# Edits to a minibinder against a transglycosylase SLT domain-containing protein

The target is a transglycosylase SLT domain-containing protein from Devosiaceae.

Target sequence: MTPAQRSVVWQNLFIALTRFESNYIPTVSFNETDFDPRLVERNGDPVISRGLLQISIGSANGYMCRIEDAQQLHDPETNLRCAVRIASRWVQRDGVITGGTAGAWRGMARYWSPFRRDDSRNSIMQSVRSSPGC

Starting binder sequence: GKKELAKEFLEYLKKMKEKFKKEPITAESILVSSLVTRIYLIKFAEKGDKEAEKLIEETLKFQLEAIEKGPESEEVRKKLFELYDKAIEYAKKI

A model of the two together, with the target as the first chain:
């Protein structure tokens, strides 16, 4: 697969994932701490998943996304740039886009739950396999 | 609505055009900006807008060319700004 074909695969992958995470709405947020009170930021703040790819500030900065204000994650470019860095980290380490099972998720499934469910994962991967040059 | 979405898209495109004048064009910045642009265009294309569908195809073609030629080349830079100008004109008229 050429670098150009690989870039198309990445783009289709993120487009399909964004549909599942936010339905392309950059202003959505989800308070994870309301669902699981043990999930808190280091400073005690709630963990809030924000924006197109539902990224929280604490995890974003663990991937060197350099987010100064959590509201910046509602900016589409900021959110997607961070998502690319997160996905690249795990796909490079694990050698797969997605894989594993509970307790040992691999690739993008380490961060995004649509890859952890058969229906959503298959839908996303079908979109990728339908890409030109694949 | 559609008019508010078009205004958000226009503001994004203007912001990114100015950013690309000041900062290096990189493979990452092309990928991310192409993703954002495609996400806005998808919302119009889902409503049957054929011009939005054509612009999506043009952004993918540009991304392929930019990767093949290198994001730092003058040809890629010229095509990037031409694509942004075209998208800006589209966003203004809808």
């Amino acid at each position: 697969m050429t670098p150009a074909q690989r870039s198309v695969v990445w783009q289709n992958l993120f487009i399909a994932l964004t549909r599942f995470e936010s339905n392309y709405i950059p202003t959505v947020s989800f308070n994870e701490t309301d669902f699981d009170p043990r999930l808190v930021e280091r400073n005690g703040d709630p963990v809030i998943s924000r924006g197109l790819l539902q990224i929280s500030i604490g995890s974003a900065n663990g991937y060197m996304c350099r987010i100064e204000d959590a509201q910046q994650l509602h900016d589409p470019e900021t959110n997607l740039r961070c998502a690319v860095r997160i996905a690249s980290r795990w796909v490079q380490r694990d050698g797969v886009i997605t894989g594993g099972t509970a307790g040992a998720w691999r690739g993008m499934a380490r961060y995004w739950s649509p890859f952890r469910r058969d229906d959503s994962r298959n839908s996303i991967m079908q979109s990728v396999r339908s890409s030109p040059g694949c | 609505g559609k008019k508010e979405l078009a205004k958000e898209f226009l503001e994004y495109l203007k912001k990114m055009k100015e950013k690309f004048k000041k900062e290096p064009i990189t493979a990452e910045s092309i990928l991310v900006s192409s993703l954002v642009t495609r996400i806005y265009l998808i919302k119009f294309a889902e409503k049957g807008d054929k011009e939005a569908e054509k612009l999506i195809e043009e952004t993918l073609k540009f991304q392929l060319e930019a990767i093949e030629k290198g994001p730092e080349s003058e040809e890629v830079r010229k095509k990037l700004f031409e694509l942004y100008d075209k998208a800006i004109e589209y966003a203004k008229k809808i």

All structures and binding effects described here are computed estimates that await experimental confirmation.

Step 1. I25→L, in a binder loop, is expected to strengthen binding greatly relative to the starting design. Neither side chain makes lasting contact with the target, although binder Y12 gains a hydrogen bond to target E77. The benefit may be indirect, perhaps through how the loop positions the helices, but the contacts do not explain its size. The edited design becomes the baseline.

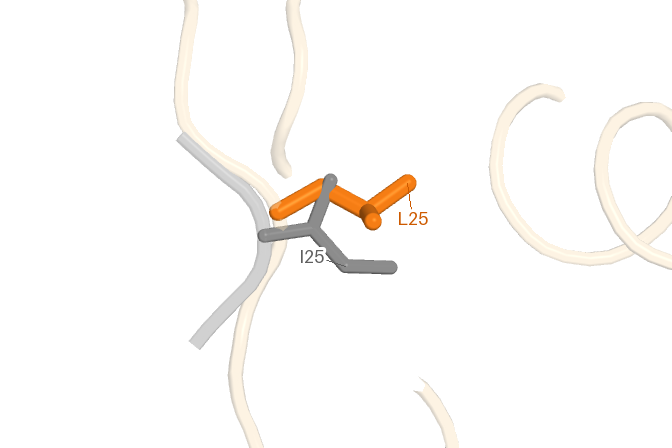
The I25→L site, with the old side chain gray and the new one orange; target residues, blue in close-ups, are too distant to appear here. Only one of the repeated predictions is pictured each time, with dashes for its possible hydrogen bonds; the discussion ignores those that don't recur across predictions.

Step 2. The model says L35→F + R38→H, both in binder helix 2, greatly weakens the interface. The phenylalanine reaches target L52 but gives up Q11, while the shorter histidine keeps arginine's hydrogen bond to target Q11 and loses the one to N12. The salt bridge from binder K15 to target D75 also disappears. Either edit could be responsible, and neither is kept.

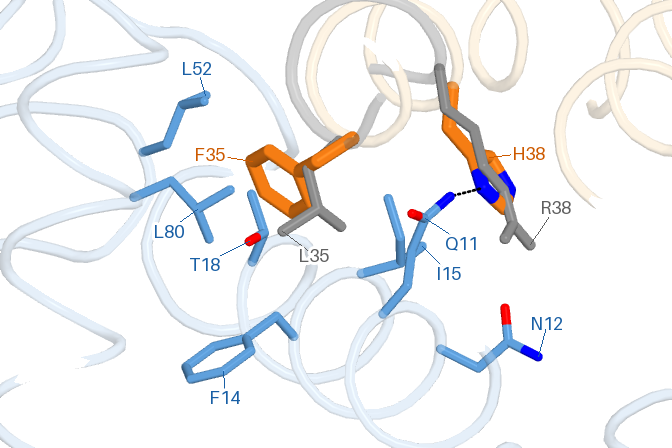
L35→F + R38→H beside target Q11, N12, F14, I15, L52 and L80.

Step 3. I42→L, in helix 2, probably impairs binding, according to the prediction. Both isomers lie against target I15 and Y24, so the contacts do not account for the difference. Isoleucine, which branches closer to the backbone, may fit this surface better, and it stays in the baseline.

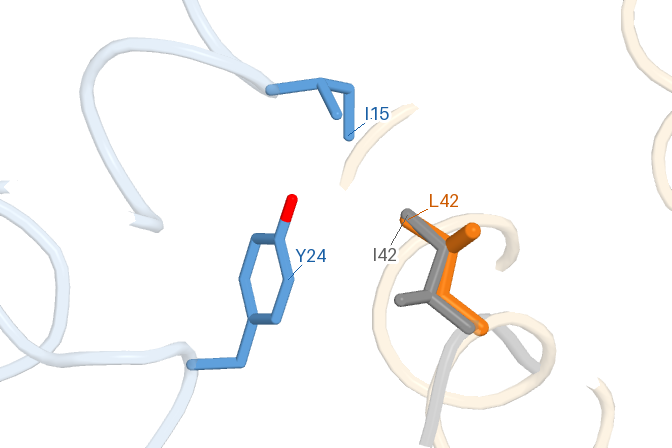
I42→L beside target I15 and Y24.

Step 4. T37→H + L64→R likely leaves the modelled binder holding the target more tightly. Position 37, in helix 2, has no stable target contact before or after. In helix 3, arginine covers target A4 and V8 as leucine did, presumably through the hydrocarbon part of its side chain. Binder Q63 gains a hydrogen bond to the backbone of target S7, and binder Y40 meets target P76, although binder Y12 loses its bond to target E77. Both edits enter the baseline.

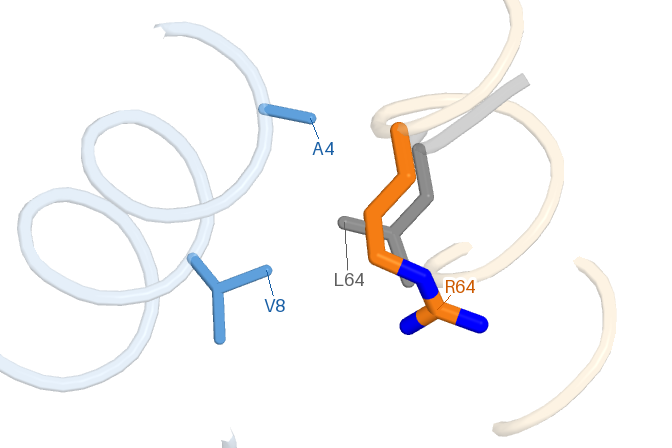
L64→R beside target A4 and V8.

Step 5. R64→L is expected to weaken binding greatly. The restored leucine touches target A4 but not V8, and binder Q63 loses its hydrogen bond to the backbone of target S7. Because binder H37 remains, this reversal isolates position 64 and suggests that arginine supplies the gain in step 4. The baseline retains R64.

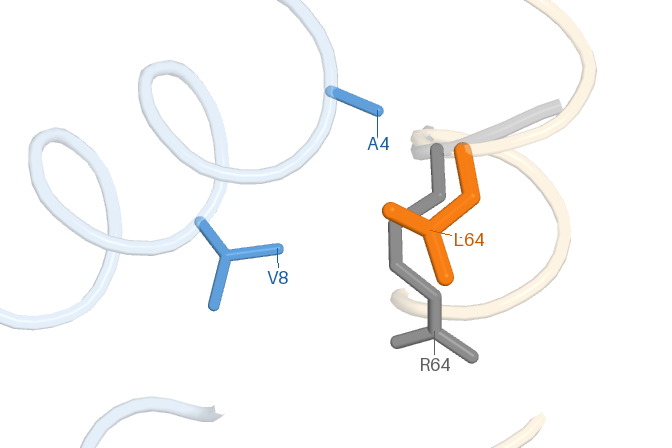
R64→L with target A4 and V8.

Step 6. The model says R64→L + I67→V, both in helix 3, weakens the interface. Leucine here reaches both target A4 and V8, while the smaller valine keeps target P3 and lets go of A4. Binder Q63 loses hydrogen bonds to target Q11 and the S7 backbone, which suggests that this helix sits less well. Neither edit is carried forward.

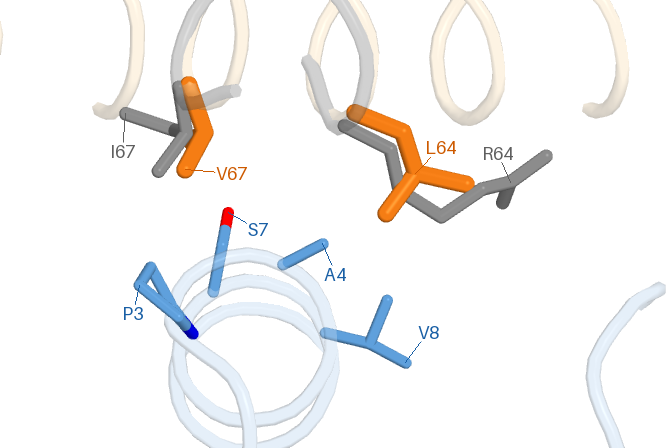
R64→L + I67→V beside target P3, A4, S7 and V8.

Step 7. L35→I + Y40→M, both in helix 2, probably impairs binding, as modelled. Isoleucine retains target Q11, F14 and L80 but misses I15, and methionine takes over the tyrosine's contact with target P76. Binder L31 also parts from target V84. Looser nonpolar packing is a plausible cause, though it cannot be assigned to one edit. The baseline stands.

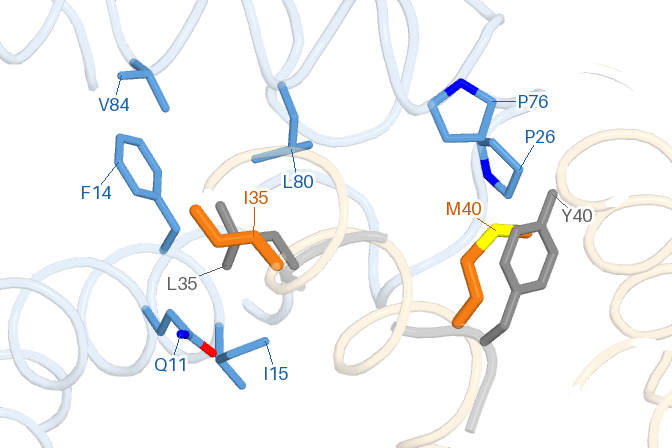
L35→I + Y40→M among target Q11, F14, I15, P76, L80 and V84.

Step 8. In the prediction, Y12→N + L31→N leaves the binder attached far less tightly. In helix 1, the new asparagine hydrogen-bonds to target E77, which tyrosine only grazed. In helix 2, asparagine 31 hydrogen-bonds to target Q11 but gives up leucine's contact with V84, and binder E28 loses its salt bridge to target R85. The new polar contacts apparently do not repay these losses, and both edits are dropped.

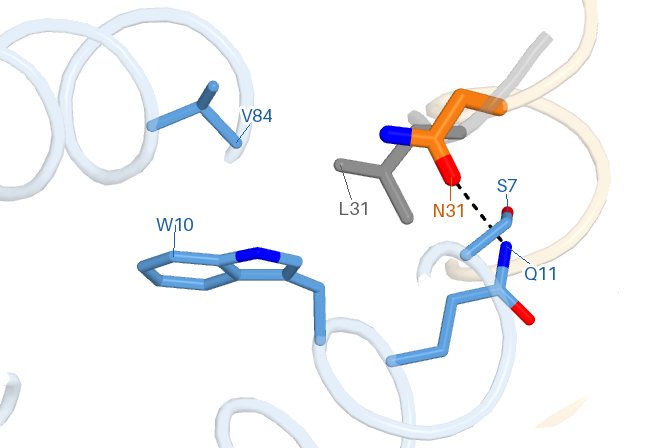
L31→N beside target S7, W10, Q11 and V84.

Step 9. I42→R is expected to weaken binding sharply. Arginine stays against target Y24 and adds a hydrogen bond to it, but helix 3 loses packing contacts with target A4, S7 and Q11. As with leucine in step 3, the side chain's shape may suit the site less well, here with the added cost of placing a charge near a nonpolar surface. The baseline keeps I42.

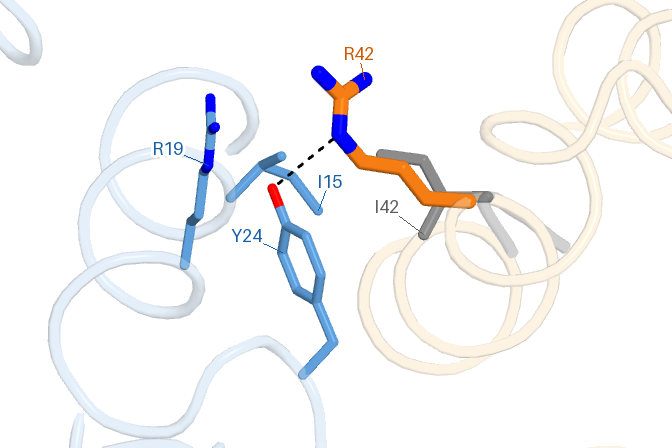
I42→R beside target I15, R19 and Y24.

Step 10. The model says L35→A leaves the interface about as strong as before. Alanine still touches target Q11 but cannot reach F14, I15 or L80. New contacts elsewhere, including a backbone hydrogen bond between binder L31 and target Q11, may compensate. A side chain with extensive contacts is thus not necessarily indispensable. With no clear gain, L35 remains in the baseline.

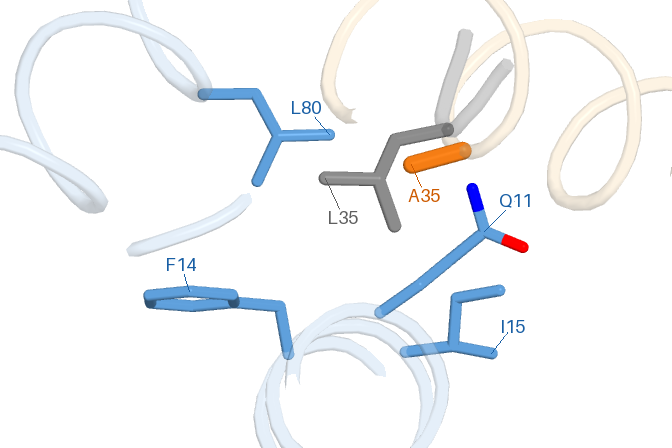
L35→A beside target Q11, F14, I15 and L80.

Step 11. L60→F, in helix 3, probably impairs binding, by the computed estimate. Leucine touches only target Q11, whereas the ring spreads across V8, Q11 and N12. The wider contact does not explain the decline, although covering polar amide groups with a nonpolar ring could carry a cost. The edit is not kept.

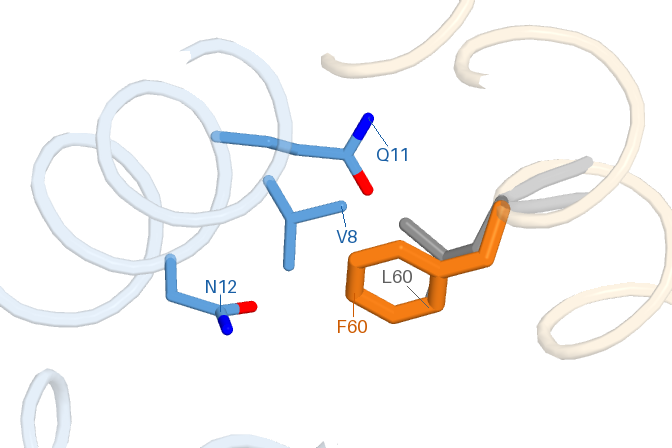
L60→F beside target V8, Q11 and N12.

Step 12. L31→F + I67→V likely leaves the modelled binder gripping the target more tightly. Phenylalanine keeps leucine's contacts with target Q11 and V84, extends to S7, W10 and F14, and adds a backbone hydrogen bond with Q11. Binder S34 also bonds to target Q11, while valine covers target P3 and A4 as isoleucine did. The ring's fit beside the target's aromatic residues is the likelier cause, although neither edit is tested alone. Both join the baseline.

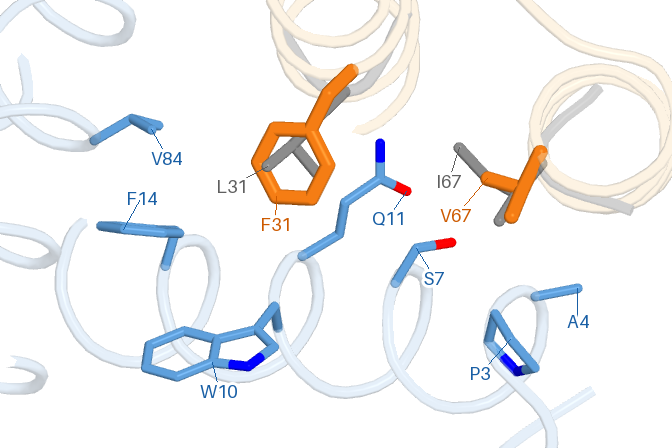
L31→F + I67→V among target P3, A4, S7, W10, Q11, F14 and V84.

Step 13. K19→R + V32→R is expected to leave binding essentially unchanged. Position 19, in helix 1, loses its salt bridge to target E77. Arginine 32, in helix 2, forms one instead and preserves valine's contacts with target E77, L80 and R81, while binder E28 separates from target R81 and R85. The gains and losses may roughly cancel, and the baseline is retained.

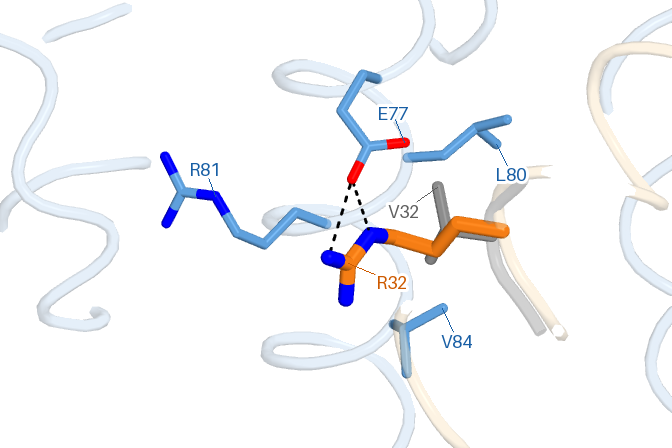
V32→R beside target E77, L80, R81 and V84.

Step 14. The model says Y12→H leaves the strength of the interface much the same. Tyrosine rests against target P76, whereas histidine only brushes E77, and binder E8 loses touch with target P26. These helix 1 contacts therefore seem to contribute little. Y12 stays in the baseline.

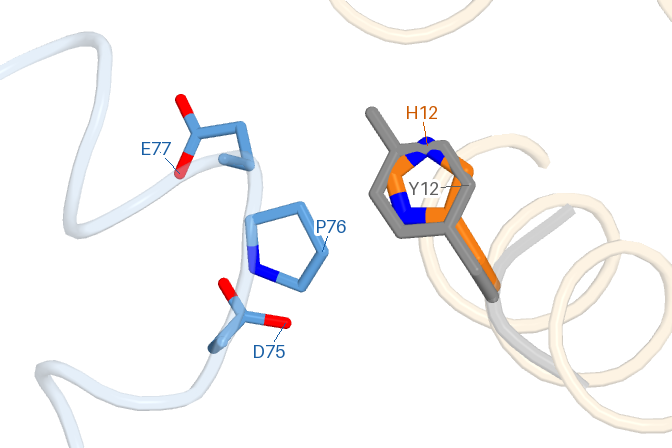
Y12→H beside target D75, P76 and E77.

Step 15. E11→K + R64→L probably impairs binding, according to the model. Position 11, in helix 1, has no persistent target contact with either charge. Leucine 64 still meets target A4 and V8, but binder E68 leaves target A4 and binder S34 loses its hydrogen bond to target Q11. The result agrees with the earlier removals of R64, though the charge reversal may also contribute. Neither edit is adopted.

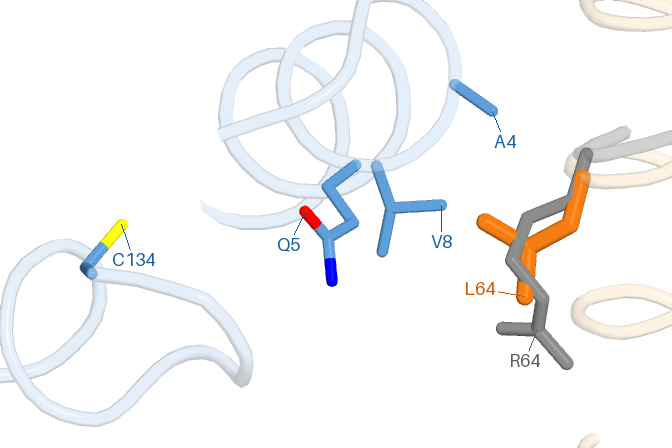
R64→L beside target A4, Q5, V8 and C134.

Step 16. In the prediction, Y12→I leaves the binder bound about as tightly. Isoleucine takes the tyrosine's place against target P76. Elsewhere, binder I39 gains target L80 and binder F31 loses target S7. Together with step 14, this suggests that position 12 needs neither a ring nor a hydroxyl. The baseline does not change.

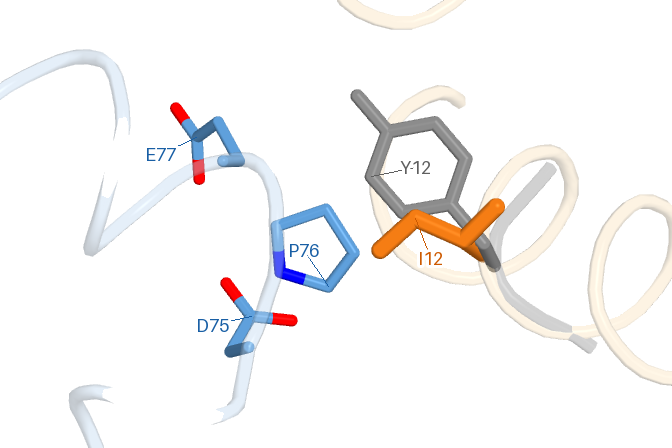
Y12→I with target D75, P76 and E77.

Step 17. F31→N + L35→A is expected to weaken binding greatly. Asparagine hydrogen-bonds to target S7 but abandons W10, F14 and V84, while alanine withdraws from target F14, I15 and L80. Since L35→A alone is tolerated on an earlier baseline, losing the ring is the likelier cause, although stripping both neighbouring side chains may compound the damage. Both edits are discarded.

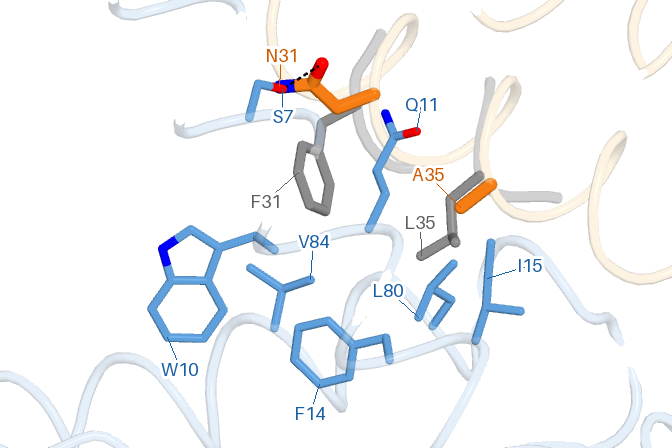
F31→N + L35→A among target S7, W10, Q11, F14, I15, L80 and V84.

Step 18. The model says R38→N + I39→N, both in helix 2, weakens the interface. Asparagine 38 loses arginine's hydrogen bonds to target Q11 and N12 and only skims the surface. Asparagine 39 touches target I15 and L52 and bonds to T18, but loses Y24. Shorter reach at one site and less nonpolar surface at the other may both matter. The baseline stands.

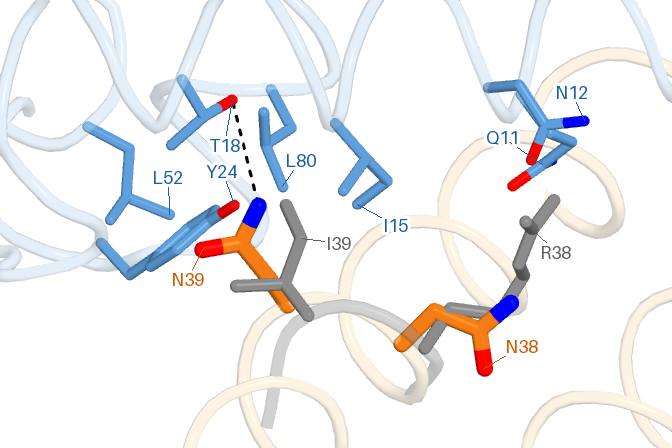
R38→N + I39→N beside target Q11, N12, I15, T18, Y24 and L52.

Step 19. V36→R, in helix 2, probably impairs binding, as computed. Arginine keeps valine's contact with target P76, reaches L80 and forms a salt bridge with E77. However, binder F31 loses target S7 and binder S34 loses its bond to target Q11, so accommodating the long side chain may shift the helix. V36 is retained.

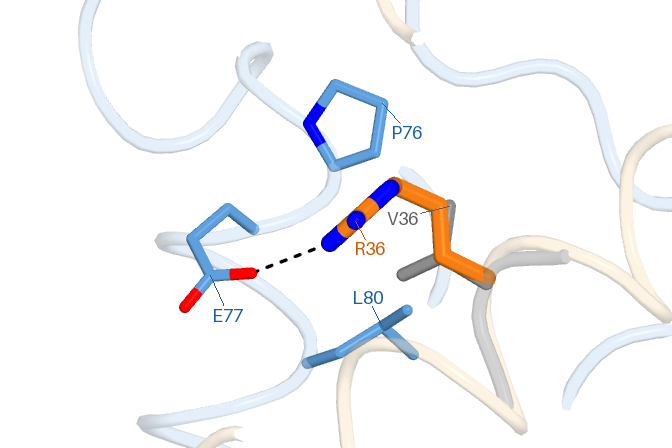
V36→R beside target P76, E77 and L80.

The best design overall is the baseline set in step 12, which carries I25→L + L31→F + T37→H + L64→R + I67→V. It is predicted to bind far better than the starting design, and its interface is modelled with confidence.

Final binder sequence: GKKELAKEFLEYLKKMKEKFKKEPLTAESIFVSSLVHRIYLIKFAEKGDKEAEKLIEETLKFQREAVEKGPESEEVRKKLFELYDKAIEYAKKI

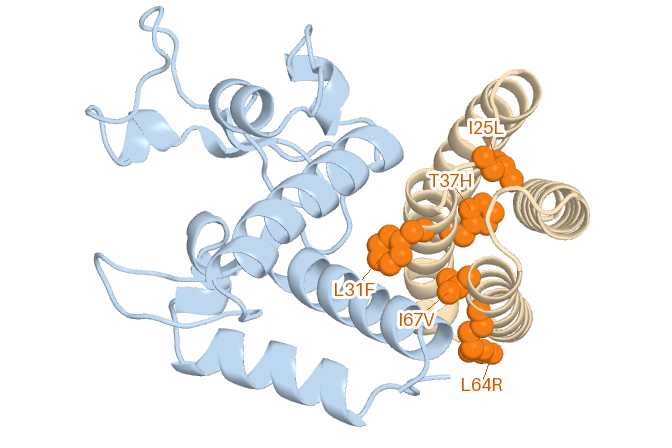
The final complex, with the target pale blue, the binder pale orange and the side chains that differ from the start as orange spheres.

The predictions favor a binder whose helix 2 lays nonpolar side chains along target W10, F14, I15, Y24, L80 and V84. At binder position 31 they favor a large hydrophobic residue, with phenylalanine in the best design and asparagine in paired edits that fare very poorly. Isoleucine is preferred to leucine or arginine at 42, and compact valine to arginine at 36. Binder R38, which hydrogen-bonds to target Q11 and N12, and nonpolar I39 are worth retaining, although neither is tested alone. Around this core, binder K15, K19, E28 and E46 form salt bridges with target D75, E77, R85 and R19, respectively, but their individual value is not established.

Outside helix 2, the predictions favor arginine over leucine at binder position 64, against target A4 and V8, and leucine at loop position 25 despite its lack of steady target contact. Binder position 12 tolerates histidine or isoleucine. Position 35 tolerates alanine when 31 is leucine, while paired edits placing phenylalanine or isoleucine at 35 fare worse. The changes to avoid are trading nonpolar packing for short polar side chains and adding bulk at binder positions 36, 42 or 60, where a new salt bridge, hydrogen bond or wider contact still comes with weaker predicted binding.